# Recognition of nucleoside 2-deoxyribosyltransferase by a nanobody

The target is nucleoside 2-deoxyribosyltransferase from a Chloroflexota bacterium.

Target sequence: MKVYLAARFTRRKEMQAYAEELIALGHGVTARWVTGPPQSSHHPDQVSGHSLAYEERVSVEDLKDVADADCIICFSEQPRETNTRGGRHVEFGLAVAADKRIILVGPRENVFHFLPVVENFRDWAALRKLLGAERAAAR

Starting nanobody, numbered sequentially along the chain: QVQLVESGGGLVQPRGSLRLSCAASGFAFPITRMSWYRQAPGKEREMVSTIKFILGTINYSDSVKGRFTISRDNAKNTVYLHMNSLKPEDTAVYYCNAKYRGVNPWGQGTQVTVSS

Co-folded model of the target and the binder:
């Protein structure tokens, strides 16, 4: 599968580790905000610190990376957490609308995380176990 | 393990009609899309029709628009292909395909033959 990783930016290093594990399982990772160089990254905890041209470029890149994926893995936060920019929720919605495989890791943050097509896992270890089993069955 | 079983194929005269069925079983998680494909002798398998379950979006290939209709029975996990105004060019093996988590299982196929 080609996989897009959606999470708050402060978890970027964590997502980089998960991307390596996905690659080791034979998946692709489309999320340039995770696998790209540091200056191509979003900062979900920043309001602004970049030019308009930069923000326009990275937003289009993220949309294309979602569009190129077969599956989105969304990493949620506890409900009622302090505000983030929320781009991961837009990416979730676009993936649902495009009929992609939808995986949620963590608690359900909003009503759309209850969609019957959402595969929900408590943590990464639980998801990795499923993906490992799917890889073995496909061989 | 997900299984798809097609039925309803057969021999029909030109301008005739057939209804194909694809019954899905062996899934513990929702199927999100079902599709009909066909393959004529010596040709590549081609998409005929698709139904996406979340939003109910339906698509047809240009070659069947206005003649074929895809429909779904949610209670039975079955999709149908209603084929009208059949032509000899519609002669093919018709396959059901589904989207289920990380896999896209296929049915065995059902033969449709339109005699000239």
């Amino acid at each position: 599968m080609k996989v897009y990783l959606a999470a708050r930016f402060t978890r970027r290093k964590e997502m980089q580790a998960y991307a390596e594990e996905l690659i080791a399982l034979g998946h692709g990772v489309t999320a340039r905000w995770v696998t790209g160089p540091p200056q191509s990254s979003h900062h979900p905890d920043q309001v602004s610190g970049h030019s308009l041209a930069y923000e326009e470029r990275v937003s289009v890149e993220d949309l294309k990376d979602v569009a190129d994926a077969d599956c989105i893995i969304c990493f949620s936060e506890q409900p009622r957490e302090t505000n983030t920019r929320g781009g991961r929720h837009v990416e979730f919605g676009l993936a649902v609308a495009a009929d992609k495989r939808i995986i949620l890791v963590g608690p359900r943050e909003n009503v759309f995380h209850f969609l019957p097509v959402v595969e929900n896992f408590r943590d990464w270890a639980a998801l990795r176990k499923l993906l490992g089993a799917e890889r073995a069955a496909a061989r | 393990q997900v299984q798809l079983v097609e039925s309803g194929g057969g021999l029909v005269q030109p301008r005739g009609s057939l209804r194909l069925s694809c019954a899905a079983s062996g899934f513990a998680f929702p199927i999100t899309r079902m599709s009909w494909y066909r393959q004529a002798p010596g040709k590549e398998r081609e998409m005929v029709s698709t139904i996406k379950f979340i939003l109910g979006t339906i698509n047809y290939s240009d070659s069947v628009k206005g003649r074929f209709t895809i429909s779904r029975d949610n209670a039975k996990n079955t999709v149908y292909l209603h084929m009208n105004s059949l032509k000899p060019e519609d002669t093919a093996v018709y396959y059901c395909n589904a989207k289920y988590r990380g896999v896209n299982p296929w049915g065995q196929g059902t033969q449709v033959t339109v005699s000239s």

Every structure and binding outcome here comes from prediction rather than measurement.

## The loops facing target Asp99 and Glu119

The first candidate combines Arg33Ser and Arg101Glu, replacing binder arginines that form salt bridges with target Asp99 and Glu119, respectively. In this variant, the predicted interaction is greatly weakened, and the starting design remains the baseline. No reliable pose emerges. Binder Glu101 may repel target Glu119, although neither change is tested alone.

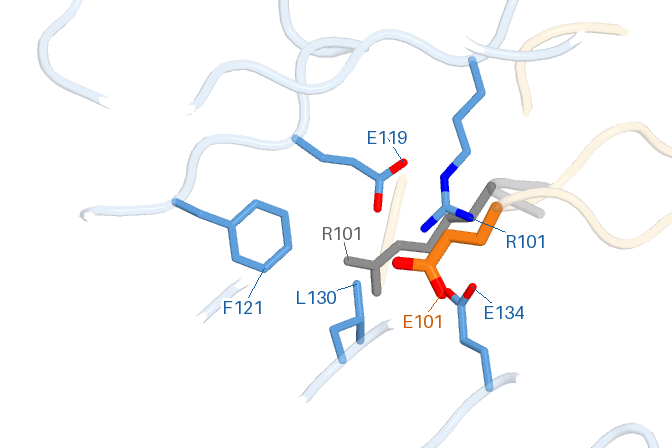
Arg101Glu overlaid on the baseline pose, with the old side chain gray, the new one orange and target residues, including Arg101 and Glu119, blue. Throughout, dashed lines are the polar contacts of just the one model drawn; some don't hold up in repeat predictions, and the text doesn't count them.

Pro30His, Arg33His and Gly102Pro alter a proline resting on target Pro116, the arginine paired with target Asp99 and a glycine grazing target Met1 and Arg101. Once they are made, the binder is expected to grip far more loosely than the baseline. Its placement is uncertain, but a lost salt bridge or a stiffened CDR3 could contribute.

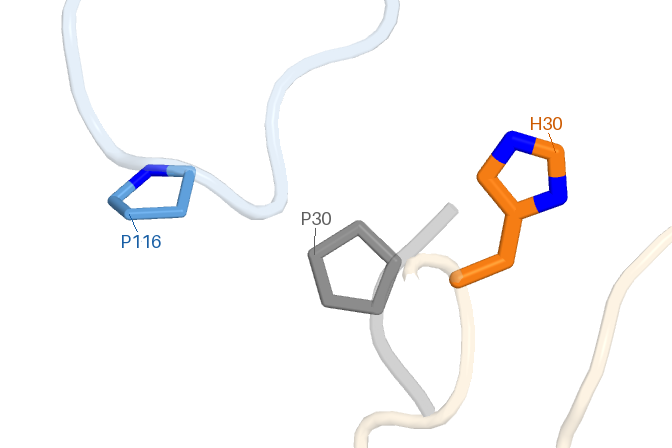
Pro30His overlaid on the baseline pose beside target Pro116.

Phe29Ser, Lys52Ser and Ile54Leu come together. Binder Phe29 lies across target Val117, Val118 and Glu119, Lys52 against target Asp99, and Ile54 against target Val96 and Val117. The set is a predicted setback for binding. The serines hydrogen-bond to target Glu119 and Asp99, and the leucine adds target Leu115, but these gains apparently cannot offset the packing lost here and elsewhere.

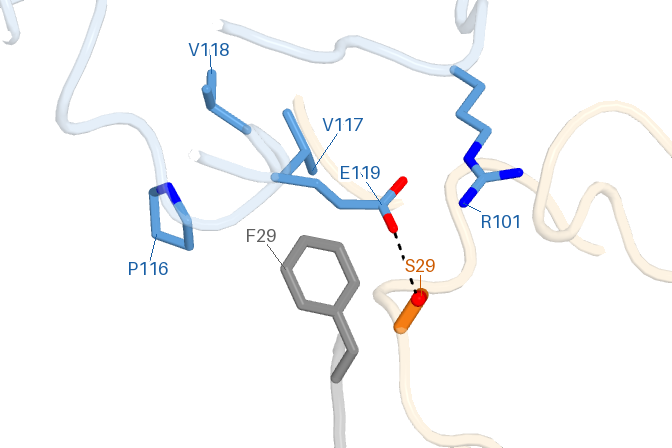
Phe29Ser with target Val117, Val118 and Glu119.

## The surface around target Arg101

Gly102Ala adds a methyl group where the binder only brushes target Met1 and Arg101. The modelled interaction is preserved, and the baseline stays. The alanine skims target Arg101 and Glu134, probably too lightly to matter in this setting.

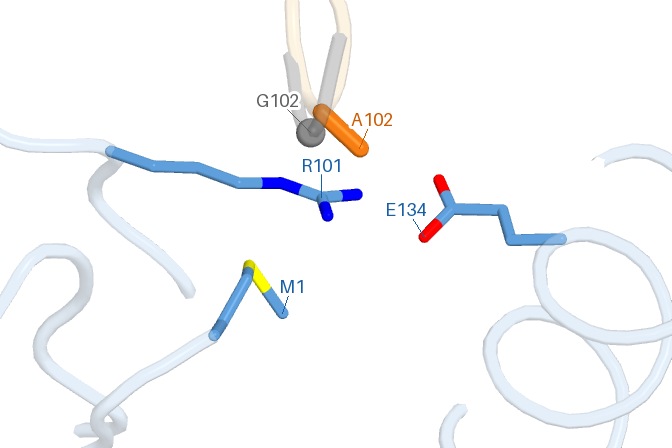
Gly102Ala with target Met1, Arg101 and Glu134.

Thr32Lys replaces a CDR1 threonine lying against target Val117. With this change, the binder is predicted to hold the target more loosely. No dependable pose is found, but a long, positive side chain may fit poorly near target Lys100 and Arg101.

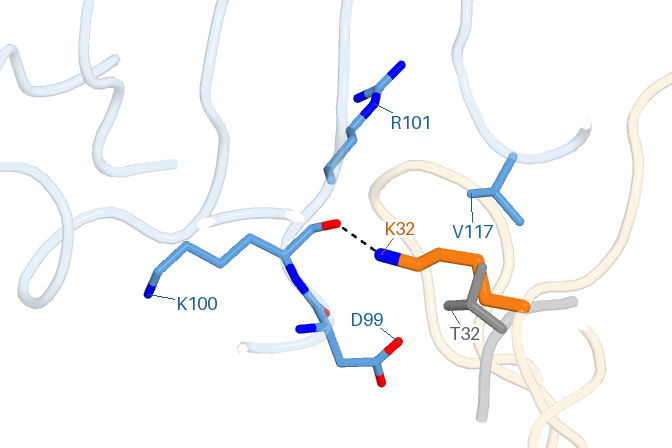
Thr32Lys with target Asp99, Lys100, Arg101 and Val117.

## The target loops at Asp99 and Pro116

Pro30Phe, Thr32Asn and Lys52Arg change residues that touch target Pro116, Val117 and Asp99, respectively. Together they are a predicted improvement and enter the baseline. Binder Phe30 covers target Pro116 and Val117, Asn32 hydrogen-bonds to the backbone of target Lys100, and Arg52 bonds to that of target Ala97 while still touching Asp99. Broader nonpolar cover and backbone bonds plausibly outweigh some packing lost elsewhere, though no single change can take the credit.

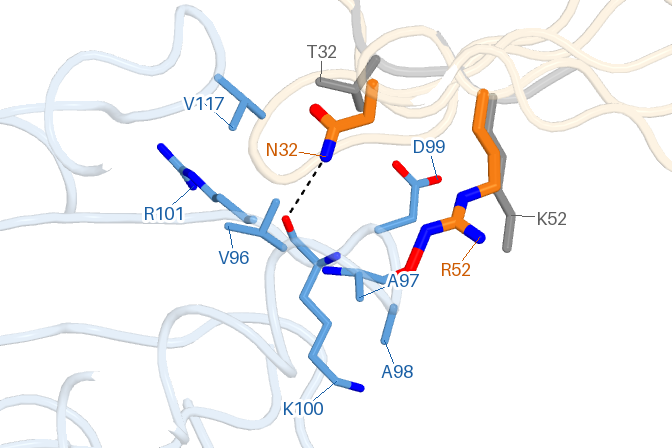
Thr32Asn and Lys52Arg with target Ala97, Asp99, Lys100 and Val117.

Arg33Ser and Ile54Leu act on the salt bridge to target Asp99 and a contact with target Val117. In this variant, the computed interaction is strengthened, and both changes are carried forward. Binder Ser33 only grazes target Asp99, while Leu54 settles on target Pro116. Binder Asn32 gains a hydrogen bond to target Asp99, Arg52 gains one to the backbone of target Val96, and Phe29 regains target Val118. The pair may let neighboring residues seat better, making that salt bridge dispensable.

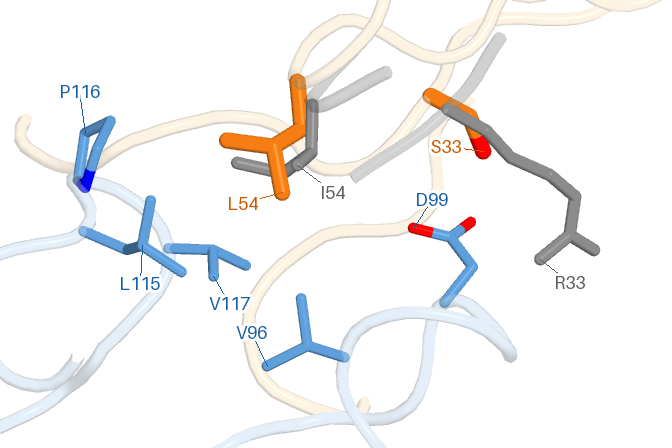
Ile54Leu and Arg33Ser with target Val96, Asp99, Pro116 and Val117.

## The rim of the interface

Gly102Ala returns on the present baseline, where the glycine still brushes target Met1 and Arg101. Once it is made, the binder is expected to grip more tightly, and the change is kept. The alanine now rests against target Glu134. Binder Asn32 adds a bond to the backbone of target Asp99, while Phe29 loses target Val118. The value of this methyl group seems to depend on how the other loops sit.

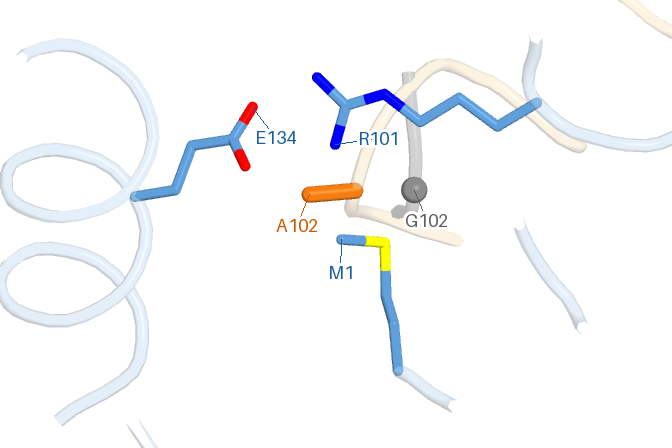
Gly102Ala with target Met1, Arg101 and Glu134.

Ala28Thr changes a CDR1 residue with no lasting target contact. It is predicted to be neutral for binding and is not adopted. The threonine likewise finds no steady partner, which probably explains the result, although binder Lys99 trades packing against target Asp99 for a salt bridge.

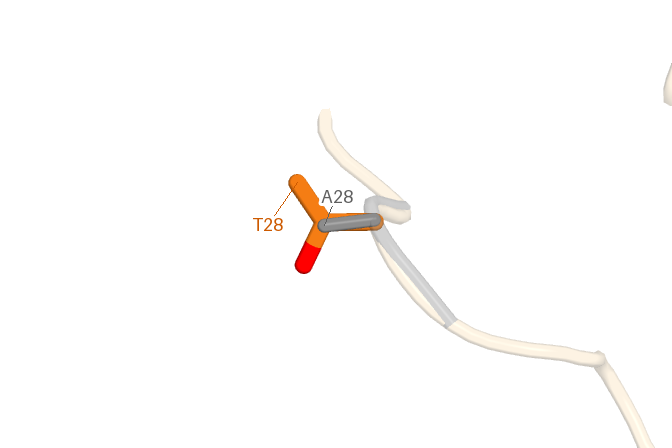
Ala28Thr, with no target residue near enough to draw.

## The polar contacts at target Asp99

Asn32Met replaces the amide that hydrogen-bonds to the target's Asp99 side chain and its backbone at Asp99 and Lys100. In this variant, the predicted interaction is weakened. Methionine lies against target Asp99, Lys100 and Arg101, but such packing appears a poor substitute for hydrogen bonds on a polar loop.

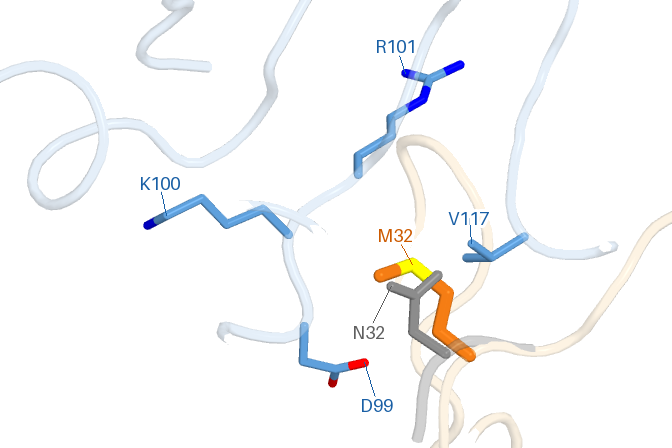
Asn32Met with target Asp99, Lys100, Arg101 and Val117.

Phe30Tyr, Asn32Thr and Arg52Ser alter the ring on target Pro116 and Val117, that same amide, and the arginine contacting target Ala97 and Asp99. So changed, the binder is expected to hold far more loosely. No trustworthy pose results. Disturbing the hydrogen bonds of binder positions 32 and 52 together is one possible cause.

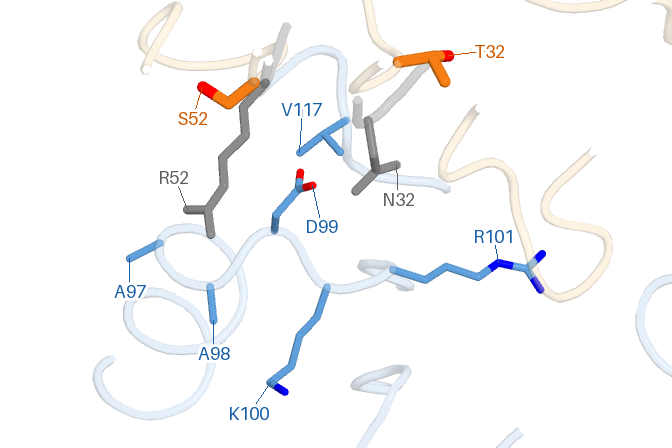
Asn32Thr and Arg52Ser overlaid on the baseline pose, with target Ala97, Asp99 and Lys100.

Lys99Gly removes the side chain of a CDR3 residue that lies against target Asp99 and hydrogen-bonds to its backbone. This single change is a large predicted setback. The binder can no longer be placed with confidence, perhaps because glycine both gives up packing and loosens the loop.

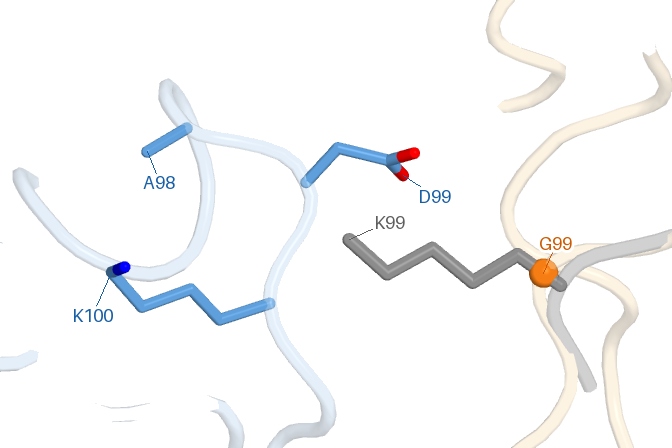
Binder Lys99Gly with target Ala98, Asp99 and Lys100.

The next candidate carries Phe29Ser, Ser33Arg and Arg52Ser. In the baseline, binder Phe29 covers target Val117 and Glu119, Ser33 now hydrogen-bonds to target Asp99, and Arg52 bonds to the backbone of target Ala97. The modelled interaction is greatly weakened. Binder Arg33 restores the salt bridge and Ser52 bonds to target Asp99, but Ser29 scarcely reaches the target, and binder Phe30 and Leu54 both leave target Pro116. Engaging the carboxylate seemingly cannot repay the lost packing and backbone bond.

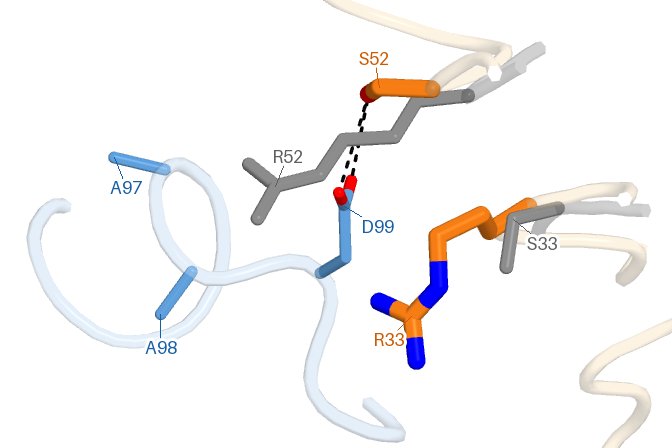
Arg52Ser and Ser33Arg with target Ala97, Ala98 and Asp99.

Ser33His, Arg52Asp and Ala102Asn replace two partners of target Asp99 and the alanine against target Glu134. With these changes, the predicted grip is far looser. There is no reliable pose to explain it, though binder Asp52 might be repelled by target Asp99.

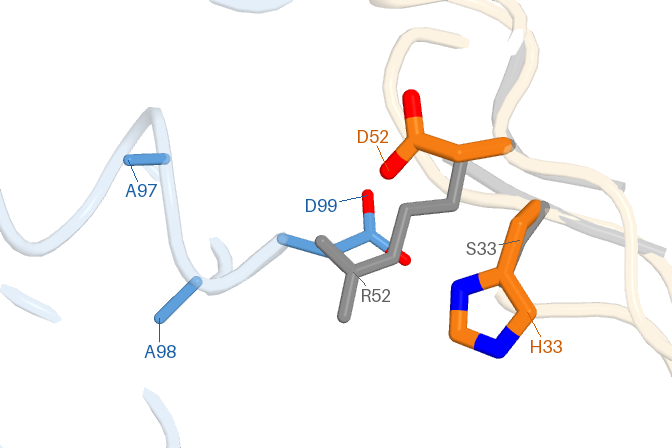
Arg52Asp and Ser33His overlaid on the baseline pose, with target Ala97, Ala98 and Asp99.

## The aromatic contacts at target Val117

Phe29Gly and Phe30Tyr change the rings that share target Val117, the first also touching target Glu119 and the second target Pro116. The pair is a predicted setback for binding. Binder Tyr30 keeps the phenylalanine's partners, but Gly29 makes no steady contact, and binder Lys99 and Ala102 lose their packing. The missing ring is the likelier cause, although the changes are not separated.

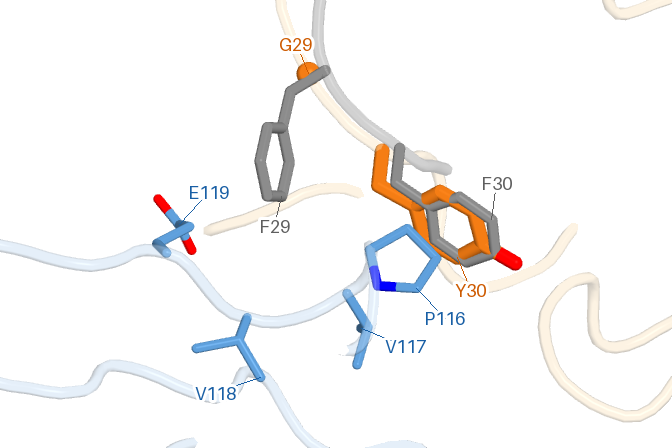
Phe30Tyr and Phe29Gly with target Pro116, Val117, Val118 and Glu119.

## The whole interface

The best design carries Pro30Phe, Thr32Asn, Arg33Ser, Lys52Arg, Ile54Leu and Gly102Ala. It is predicted to bind far better than the start, with a confidently modelled interface.

Final sequence: QVQLVESGGGLVQPRGSLRLSCAASGFAFFINSMSWYRQAPGKEREMVSTIRFLLGTINYSDSVKGRFTISRDNAKNTVYLHMNSLKPEDTAVYYCNAKYRAVNPWGQGTQVTVSS

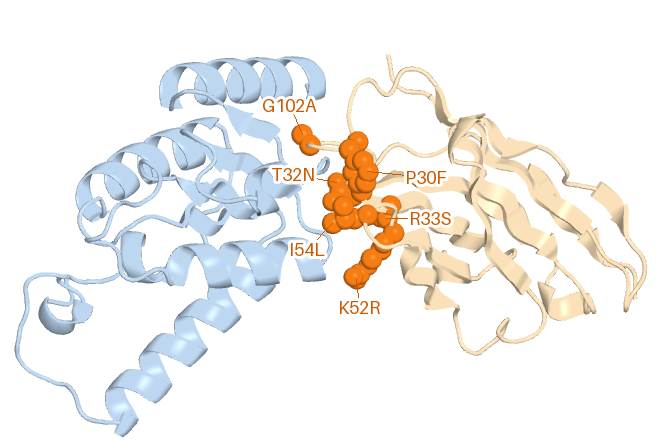
The final complex, with the target pale blue, the binder pale orange and side chains that differ from the start as orange spheres.

The predictions favor nonpolar cover for target Pro116 and Val117, supplied by aromatic rings at binder positions 29 and 30 and leucine at 54. Around target Asp99 they favor hydrogen bonds to both backbone and carboxylate, from compact Asn32 and Ser33 and long, basic Arg52 and Lys99 on the binder. Binder Arg101 keeps its salt bridge to target Glu119, and Ala102 helps when it can rest on target Glu134.

The predictions disfavor long side chains such as lysine or methionine at binder position 32, and glycine at 99. On the less direct evidence of combined changes, they also argue against removing the ring at binder position 29, shortening the side chain at 52, or placing acids at 52 or 101, opposite the target's own carboxylates.